Mutational analysis of a minibinder against an ArsR family transcriptional regulator

The target, an ArsR family transcriptional regulator from the TACK group (possibly one domain of it), had the sequence: MEPILEILKDGKWHSIKEIEEKTKLHEYKLQIIIGFLTNFNFVEMRKDRGEIKAAPDFLRIIRTEKPK

The starting design, a 93-residue minibinder, had the sequence: SEEAIFLRTIAELLPAAIRLILREVKKAGGKQSKKSFRRKVRKERRALKKIIPADEAERLFNEALDEVIEEDGEEFASVLNDGDYPAFAFLRQ

Predicted starting complex, target first:
């Protein structure tokens, strides 16, 4: 599981700055991923704090992902 | 590499996106579930092409679709096999 999904897996708010540091993705690439996440409604965003949180339906999916 | 992490992240997210679409279509029900699934998938595939190169988007999407069908095909059989043709066949053009 990629680092950003491990971060969001706890279902809590995480700052974009925290995510950038932990994933080793530059801001530009991270913004593309966040755009993907918001386009599919995978995350909720609170712009006043620059934070995202896994949406409930997405959280259910990433927590129940089958082992390969 | 950053590029590899980025693409692997997208590749990991695509099966989840397909499962969300299948779940929504299954919940809505109806005799046109396969057509609804096909329409929603094409919309999301087009959106993906806006954020990564089109040939990579098609490859990753097809691999994700294969994964979901292999792992969850029986769970979503009512959506995937509703009507004359399997829903996934039209997505691998």
């Amino acid at each position: 599981m990629e680092p950003i999904l491990e971060i969001l897996k706890d279902g809590k708010w995480h700052s974009i700055k925290e995510i950038e540091e932990k994933t080793k993705l530059h801001e530009y690439k991270l913004q593309i991923i966040i755009g993907f996440l918001t386009n599919f409604n995978f995350v909720e965003m609170r712009k006043d704090r620059g934070e995202i949180k896994a949406a409930p339906d997405f959280l259910r999916i990433i927590r129940t992902e089958k082992p390969k | 590499s950053e590029e590899a992490i980025f693409l692997r992240t997208i590749a990991e997210l695509l099966p989840a996106a397909i499962r969300l679409i299948l779940r929504e279509v299954k919940k809505a029900g109806g005799k046109q579930s396969k057509k609804s699934f096909r329409r929603k998938v094409r919309k999301e595939r087009r959106a993906l092409k806006k954020i990564i190169p089109a040939d990579e988007a098609e490859r990753l999407f097809n691999e994700a679709l294969d994964e979901v069908i292999e792992e969850d095909g029986e769970e979503f059989a009512s959506v995937l096999n509703d009507g004359d043709y399997p829903a996934f066949a039209f997505l691998r053009q």

The site was a largely helical, hydrophobic surface that included the target's Ile32, Ile33, Phe36, Leu37, Phe40, Phe42, Phe58 and Ile61. The target's His26 and Lys29 bordered one end, and its Asp57, Arg60 and Glu65 the other. The binder lay along this surface with its first helix, supported by its second. All structures and effects reported here came from a prediction model, and real binding may differ. Each variant was made from, and compared with, the best design so far, termed the incumbent.

(1) Mutating glutamate 67 to isoleucine, in the binder's third helix, left predicted affinity about the same. The glutamate had sat near the like-charged Glu65 of the target, whereas isoleucine made no lasting contact. Any repulsion had apparently cost little, and the starting design remained the incumbent.

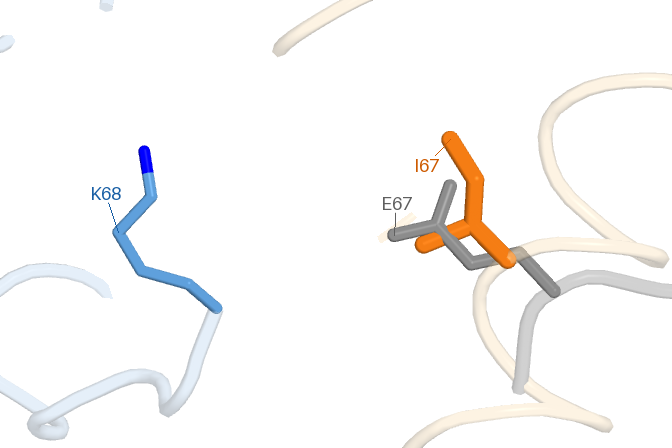
Glutamate 67 to isoleucine near target Lys68, with the old side chain in gray, the new in orange and the target in blue. In every panel, a dashed line is a polar contact in that particular model; the text goes by what most predictions agree on, which may be fewer bonds.

(2) Changing phenylalanine 90 to tryptophan, in a binder loop, was predicted to strengthen binding, and this variant became the incumbent. Neither ring steadily touched the target. Elsewhere, the binder's Ala47 gained contact with target Phe40, while its Leu13 and Leu14 left target Phe36 and its Ala17 left Phe40. The contacts did not explain the gain, which may have been indirect.

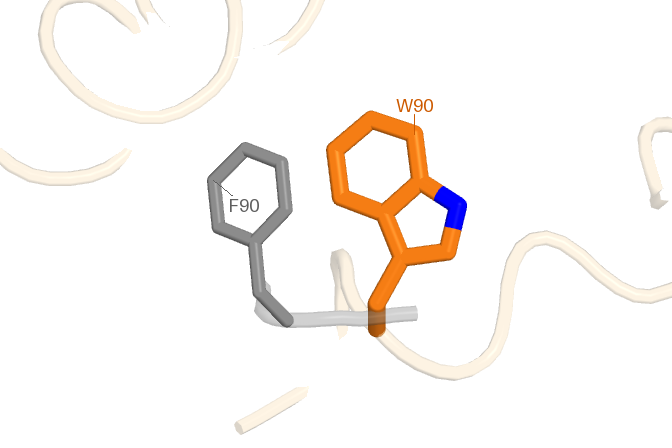
Phenylalanine 90 to tryptophan, with no target residue near enough to be drawn.

(3) With glutamate 44 changed to tyrosine in the second helix, predicted affinity increased, and the mutation was kept. Glutamate had rested against the target's Phe36 and Phe40. Tyrosine packed against Phe40 and Phe42 and hydrogen-bonded to the Phe40 backbone. A ring probably suited this aromatic cluster better than a carboxylate, which is costly to remove from water.

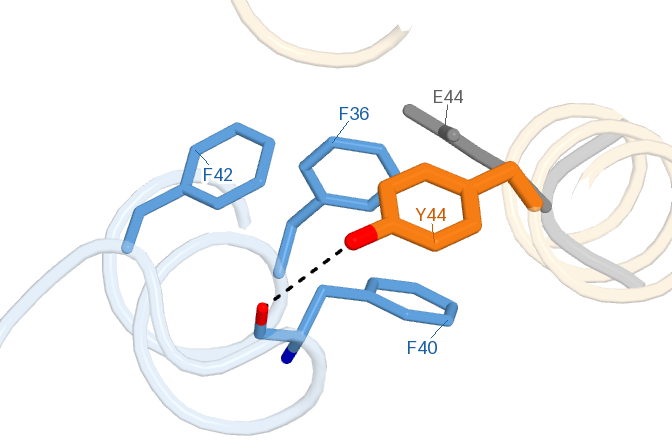
Glutamate 44 to tyrosine, with target Phe36, Phe40 and Phe42.

(4) Phenylalanine 6 to leucine and proline 15 to methionine, both in the first helix, together made the design far less likely to bind, by the model, and were discarded. Phe6 had lain against the target's Lys29, Ile32 and Ile33, while Pro15 had only grazed its Glu65. The variant could not be placed reliably. Leucine may have underfilled the ring's space, or replacing proline may have reshaped the helix.

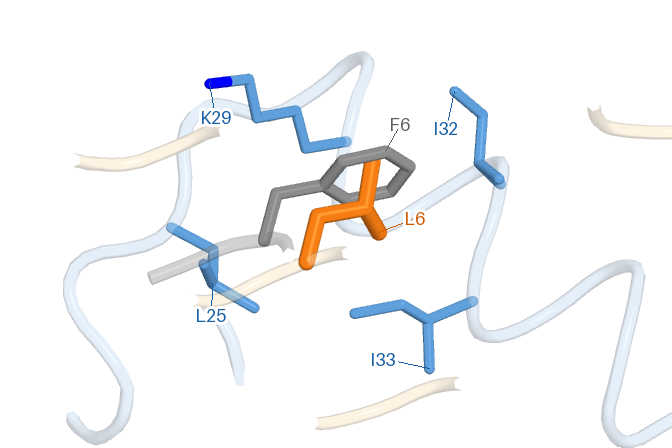
Phenylalanine 6 to leucine, with target Leu25, Lys29, Ile32 and Ile33.

(5) Glutamate 2 to tyrosine with leucine 20 to glutamine, again in the first helix, was predicted to diminish binding sharply, so the incumbent stood. Glu2 had touched the target's His26 and Lys29 and hydrogen-bonded to the His26 backbone; Leu20 had packed against its Phe42, Asp57 and Ile61. No dependable binding arrangement emerged. A polar amide in that largely hydrophobic niche was a plausible cause, though the mutations were not separated.

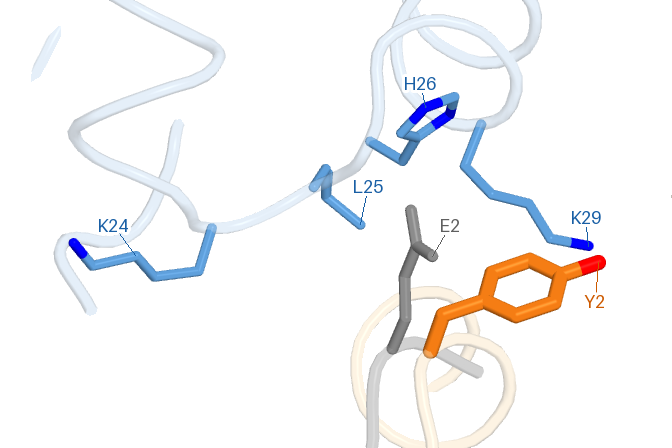
Glutamate 2 to tyrosine, laid onto the earlier design's pose, with target Lys24, Leu25, His26 and Lys29.

(6) Shortening glutamate 2 to aspartate had little effect on predicted affinity and was not adopted. Aspartate retained the packing and backbone hydrogen bond with target His26 but no longer reached Lys29, a contact that thus seemed dispensable.

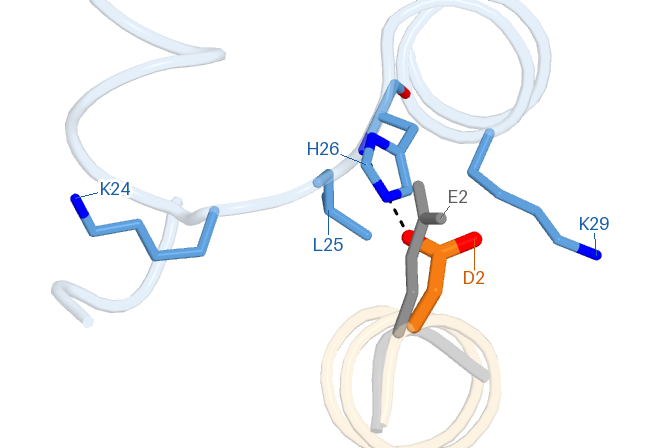
Glutamate 2 to aspartate, with target Lys24, Leu25, His26 and Lys29.

(7) When glutamate 2 to arginine was combined with alanine 16 to lysine, in the first helix, predicted affinity decreased greatly, and both were dropped. Arginine exchanged the contacts with target His26 and Lys29 for a hydrogen bond to the Lys24 backbone. Ala16 had packed against target Phe58, with a backbone hydrogen bond to Glu65; lysine lost that bond and lay among the target's Leu5, Phe58 and Ile61. Salt bridges from the binder's Arg19 and Arg23 also vanished. A long, charged side chain may have fitted poorly there, although arginine could have contributed.

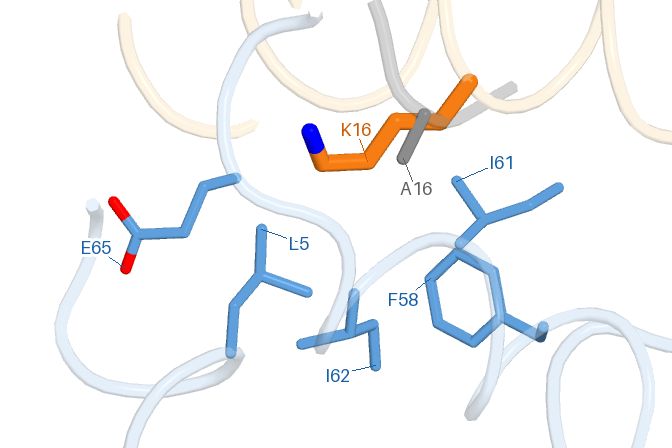
Alanine 16 to lysine, with target Leu5, Phe58, Ile61, Ile62 and Glu65.

(8) On its own, phenylalanine 6 to glutamate was predicted to weaken binding severely and was rejected. Glutamate formed a salt bridge with target Lys29 but gave up the packing against Ile32 and Ile33. The binder's Glu3 lost its own bridge to Lys29, and its Glu2 left target His26. The new charge pair evidently could not replace the hydrophobic cover of a ring.

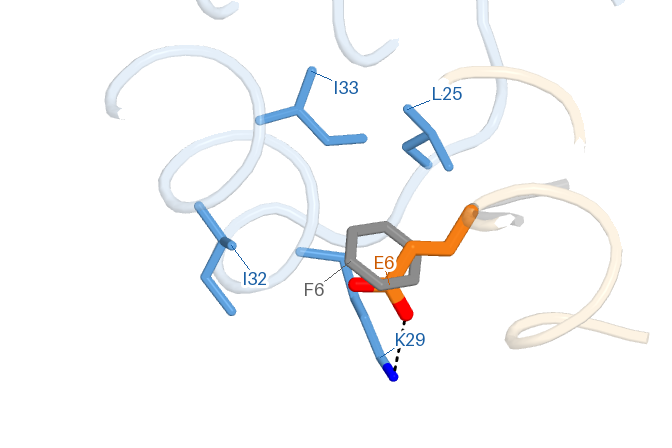
Phenylalanine 6 to glutamate, with target Leu25, Lys29, Ile32 and Ile33.

(9) A variant carrying arginine 19 to alanine in the first helix and lysine 43 to phenylalanine in the second was much less likely to bind, by the model, and was set aside. Arg19 had packed against target Ile61 and formed a salt bridge with Glu65, while Lys43 had touched target Phe40. The model gave no trustworthy placement. Alanine could supply neither of arginine's interactions, but the new ring may also have been disruptive.

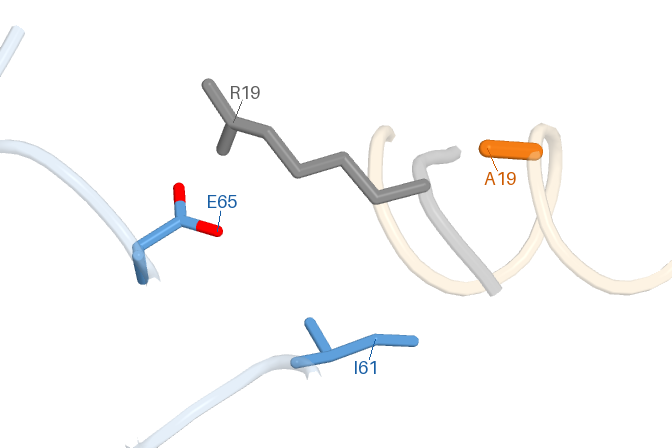
Arginine 19 to alanine, with target Ile61 and Glu65.

(10) Reversing a first-helix charge, by mutating arginine 23 to aspartate, left predicted affinity essentially level, and the incumbent was retained. Arginine had paired with target Asp57 while lying near the like-charged Arg60; aspartate paired with Arg60 while lying near Asp57. Either charge met both attraction and repulsion, which may have balanced.

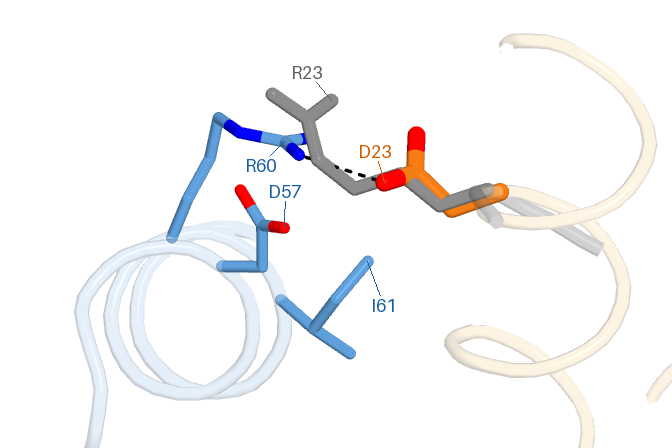
Arginine 23 to aspartate, with target Asp57, Arg60 and Ile61.

(11) Phenylalanine 6 to arginine with tyrosine 44 to phenylalanine was predicted to diminish binding and was not carried forward. Arginine still touched the target's Lys29 and Ile33, but lost Ile32 and set a positive charge beside Lys29, whose salt bridge with binder Glu3 disappeared. Phe44 packed against the target's Phe36, Phe40 and Phe42 without tyrosine's hydrogen bond. Either change could have been responsible.

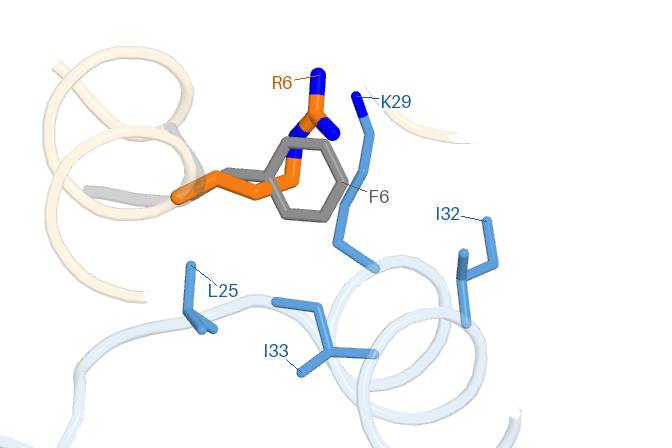
Phenylalanine 6 to arginine, with target Leu25, Lys29, Ile32 and Ile33.

(12) The first-helix pair isoleucine 5 to leucine and phenylalanine 6 to tyrosine was predicted to boost binding, giving a new incumbent. Leucine kept contact with the target's Met1 and Leu25 and added Lys24. Tyrosine preserved the packing against its Lys29, Ile32 and Ile33. The binder's Ile51 also reached target Phe36, while its Glu2 lost the hydrogen bond to target His26. These conservative changes perhaps refined the fit, but neither could be credited alone.

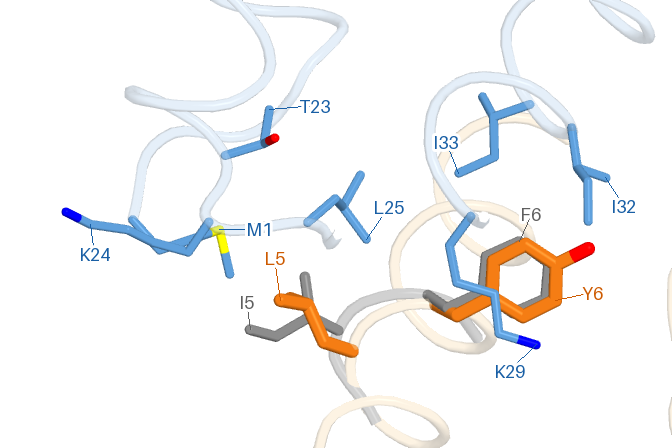
Phenylalanine 6 to tyrosine and isoleucine 5 to leucine, with target Met1, Thr23, Lys24, Leu25, Lys29, Ile32 and Ile33.

(13) Predicted affinity increased with leucine 13 to isoleucine and alanine 17 to glycine, midway along the first helix, and both entered the incumbent. Leu13 had packed against the target's Leu5 and Leu37; isoleucine met its Ile4, Leu37 and Phe42. Ala17 had rested on Phe42, which glycine merely brushed. Removing the methyl group may have made room for the isoleucine, although the two effects were not isolated.

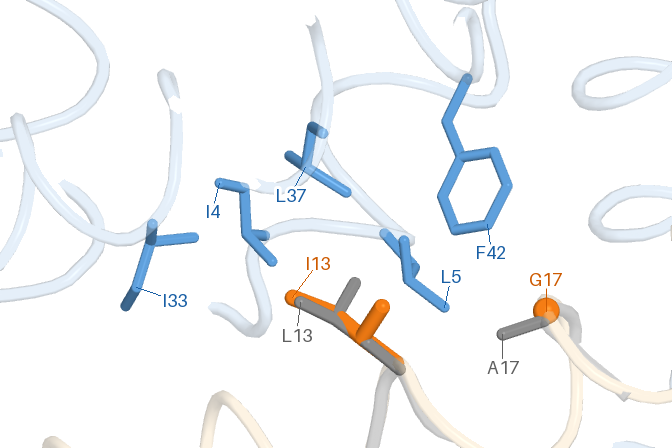
Leucine 13 to isoleucine and alanine 17 to glycine, with target Ile4, Leu5, Ile33, Leu37 and Phe42.

(14) Mutating glycine 17 to glutamine was predicted to weaken binding, so glycine stayed. Glutamine packed against target Phe42, but the binder's Ile13 lost both that residue and target Ile4, and its Arg23 lost the salt bridge to target Asp57. The larger, polar side chain seemed to displace better interactions than it supplied.

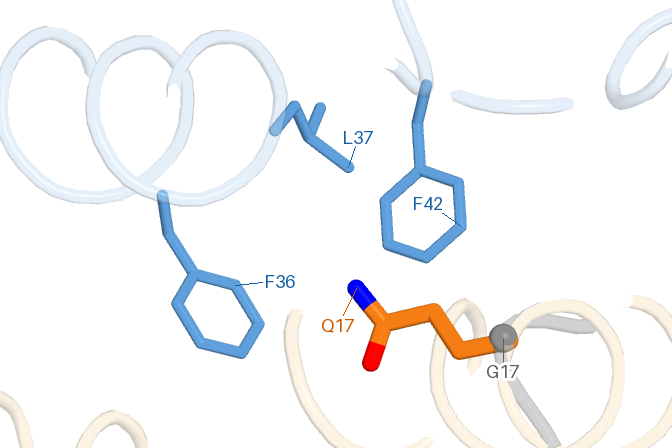
Glycine 17 to glutamine, with target Phe36, Leu37 and Phe42.

(15) By the model, glutamate 2 to glutamine left the design about as likely to bind, and it was not kept. Glutamate had by then touched only target His26. Glutamine added packing against Leu25 and hydrogen bonds to the Lys24 and His26 backbones. At the edge of the site, such bonds may simply have replaced those made with water.

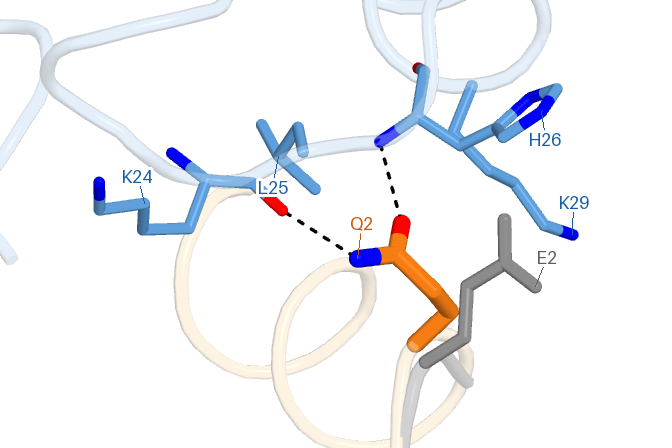
Glutamate 2 to glutamine, with target Lys24, Leu25, His26 and Lys29.

(16) Glutamate 12 to serine in the first helix, together with isoleucine 51 to phenylalanine in the second, decreased predicted affinity, and the incumbent held. Both residues at position 12 only skimmed the target near its Leu5. Phenylalanine met the target's Ile32 and Phe36, as isoleucine had, but the binder's Tyr6 lost Ile32 and its Ala47 lost Phe36. The ring may have crowded its neighbours, though serine, which favors helices less, could also have mattered.

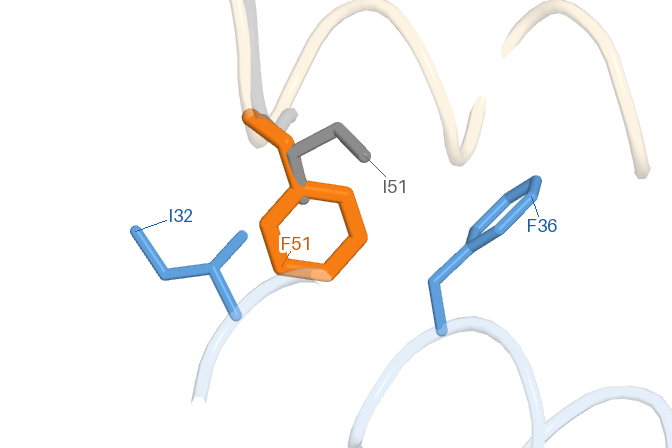
Isoleucine 51 to phenylalanine, with target Ile32 and Phe36.

(17) Changing arginine 23 to glutamine made no appreciable difference to predicted affinity and was not retained. The salt bridge with target Asp57 and the like-charge contact with Arg60 both disappeared, leaving only a faint touch on Ile61. This again suggested that the opposing effects roughly cancelled.

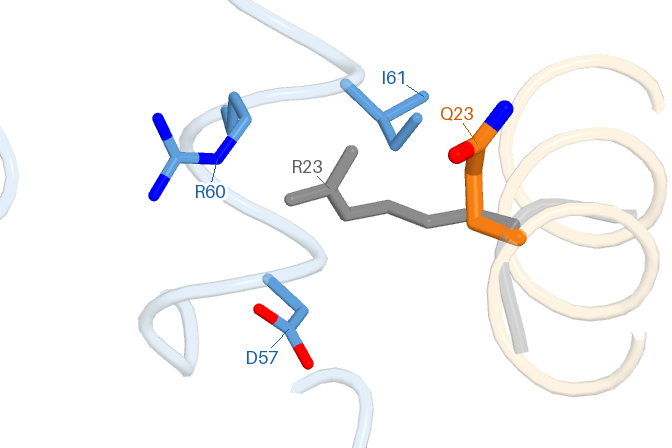
Arginine 23 to glutamine, with target Asp57, Arg60 and Ile61.

(18) Trimming glutamate 2 to alanine left predicted affinity much as it was, and the incumbent was unchanged. Alanine lost the packing against target His26 and formed no other stable contact, implying that this side chain had contributed little.

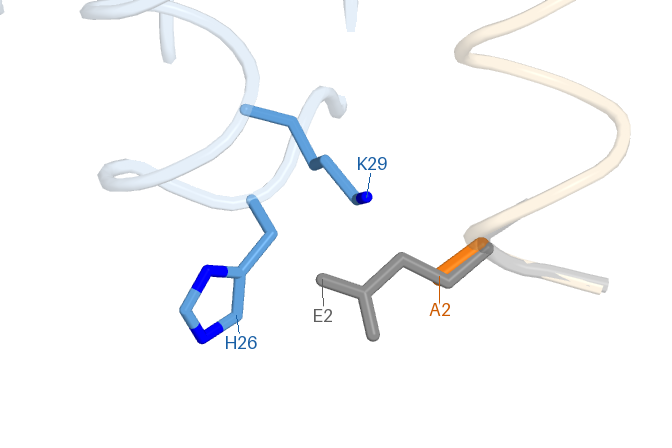
Glutamate 2 to alanine, with target His26 and Lys29.

The best design overall was variant 13, which carried Leu5, Tyr6, Ile13, Gly17, Tyr44 and Trp90. It had a confidently modelled interface and was predicted to be far more likely to bind than the starting design. Its sequence was: SEEALYLRTIAEILPAGIRLILREVKKAGGKQSKKSFRRKVRKYRRALKKIIPADEAERLFNEALDEVIEEDGEEFASVLNDGDYPAFAWLRQ

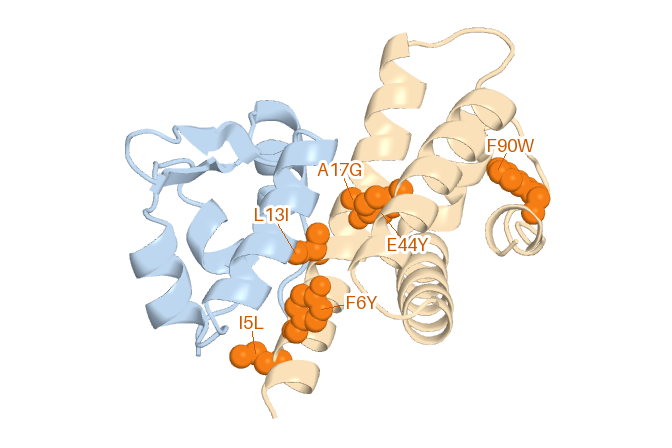
The final complex, with the target in pale blue, the binder in pale orange and side chains that differ from the start as orange spheres.

For this target, the predictions favored close hydrophobic fit, with aromatic residues at two binder positions: 6, over the target's Lys29, Ile32 and Ile33, and 44, against its Phe36, Phe40 and Phe42. Aliphatic side chains at binder positions 5, 13, 20 and 51 covered much of the remaining surface, beside small residues at 16 and 17. Tryptophan at 90 was favored without direct contact. The binder's Glu3, Arg19 and Lys27 formed salt bridges with the target's Lys29, Glu65 and Asp57 respectively, although none was tested alone. Binder positions 2, 23 and 67 tolerated every single mutation tried, and none of these improved predicted binding.

The predictions argued most directly against glutamate at binder position 6 and glutamine at 17. Paired mutations also counselled caution with leucine or arginine at 6, lysine at 16, alanine at 19, glutamine at 20 and phenylalanine at 51. In general, the model favored side chains that covered the target's hydrophobic residues without displacing their neighbours over extra polar contacts at the rim.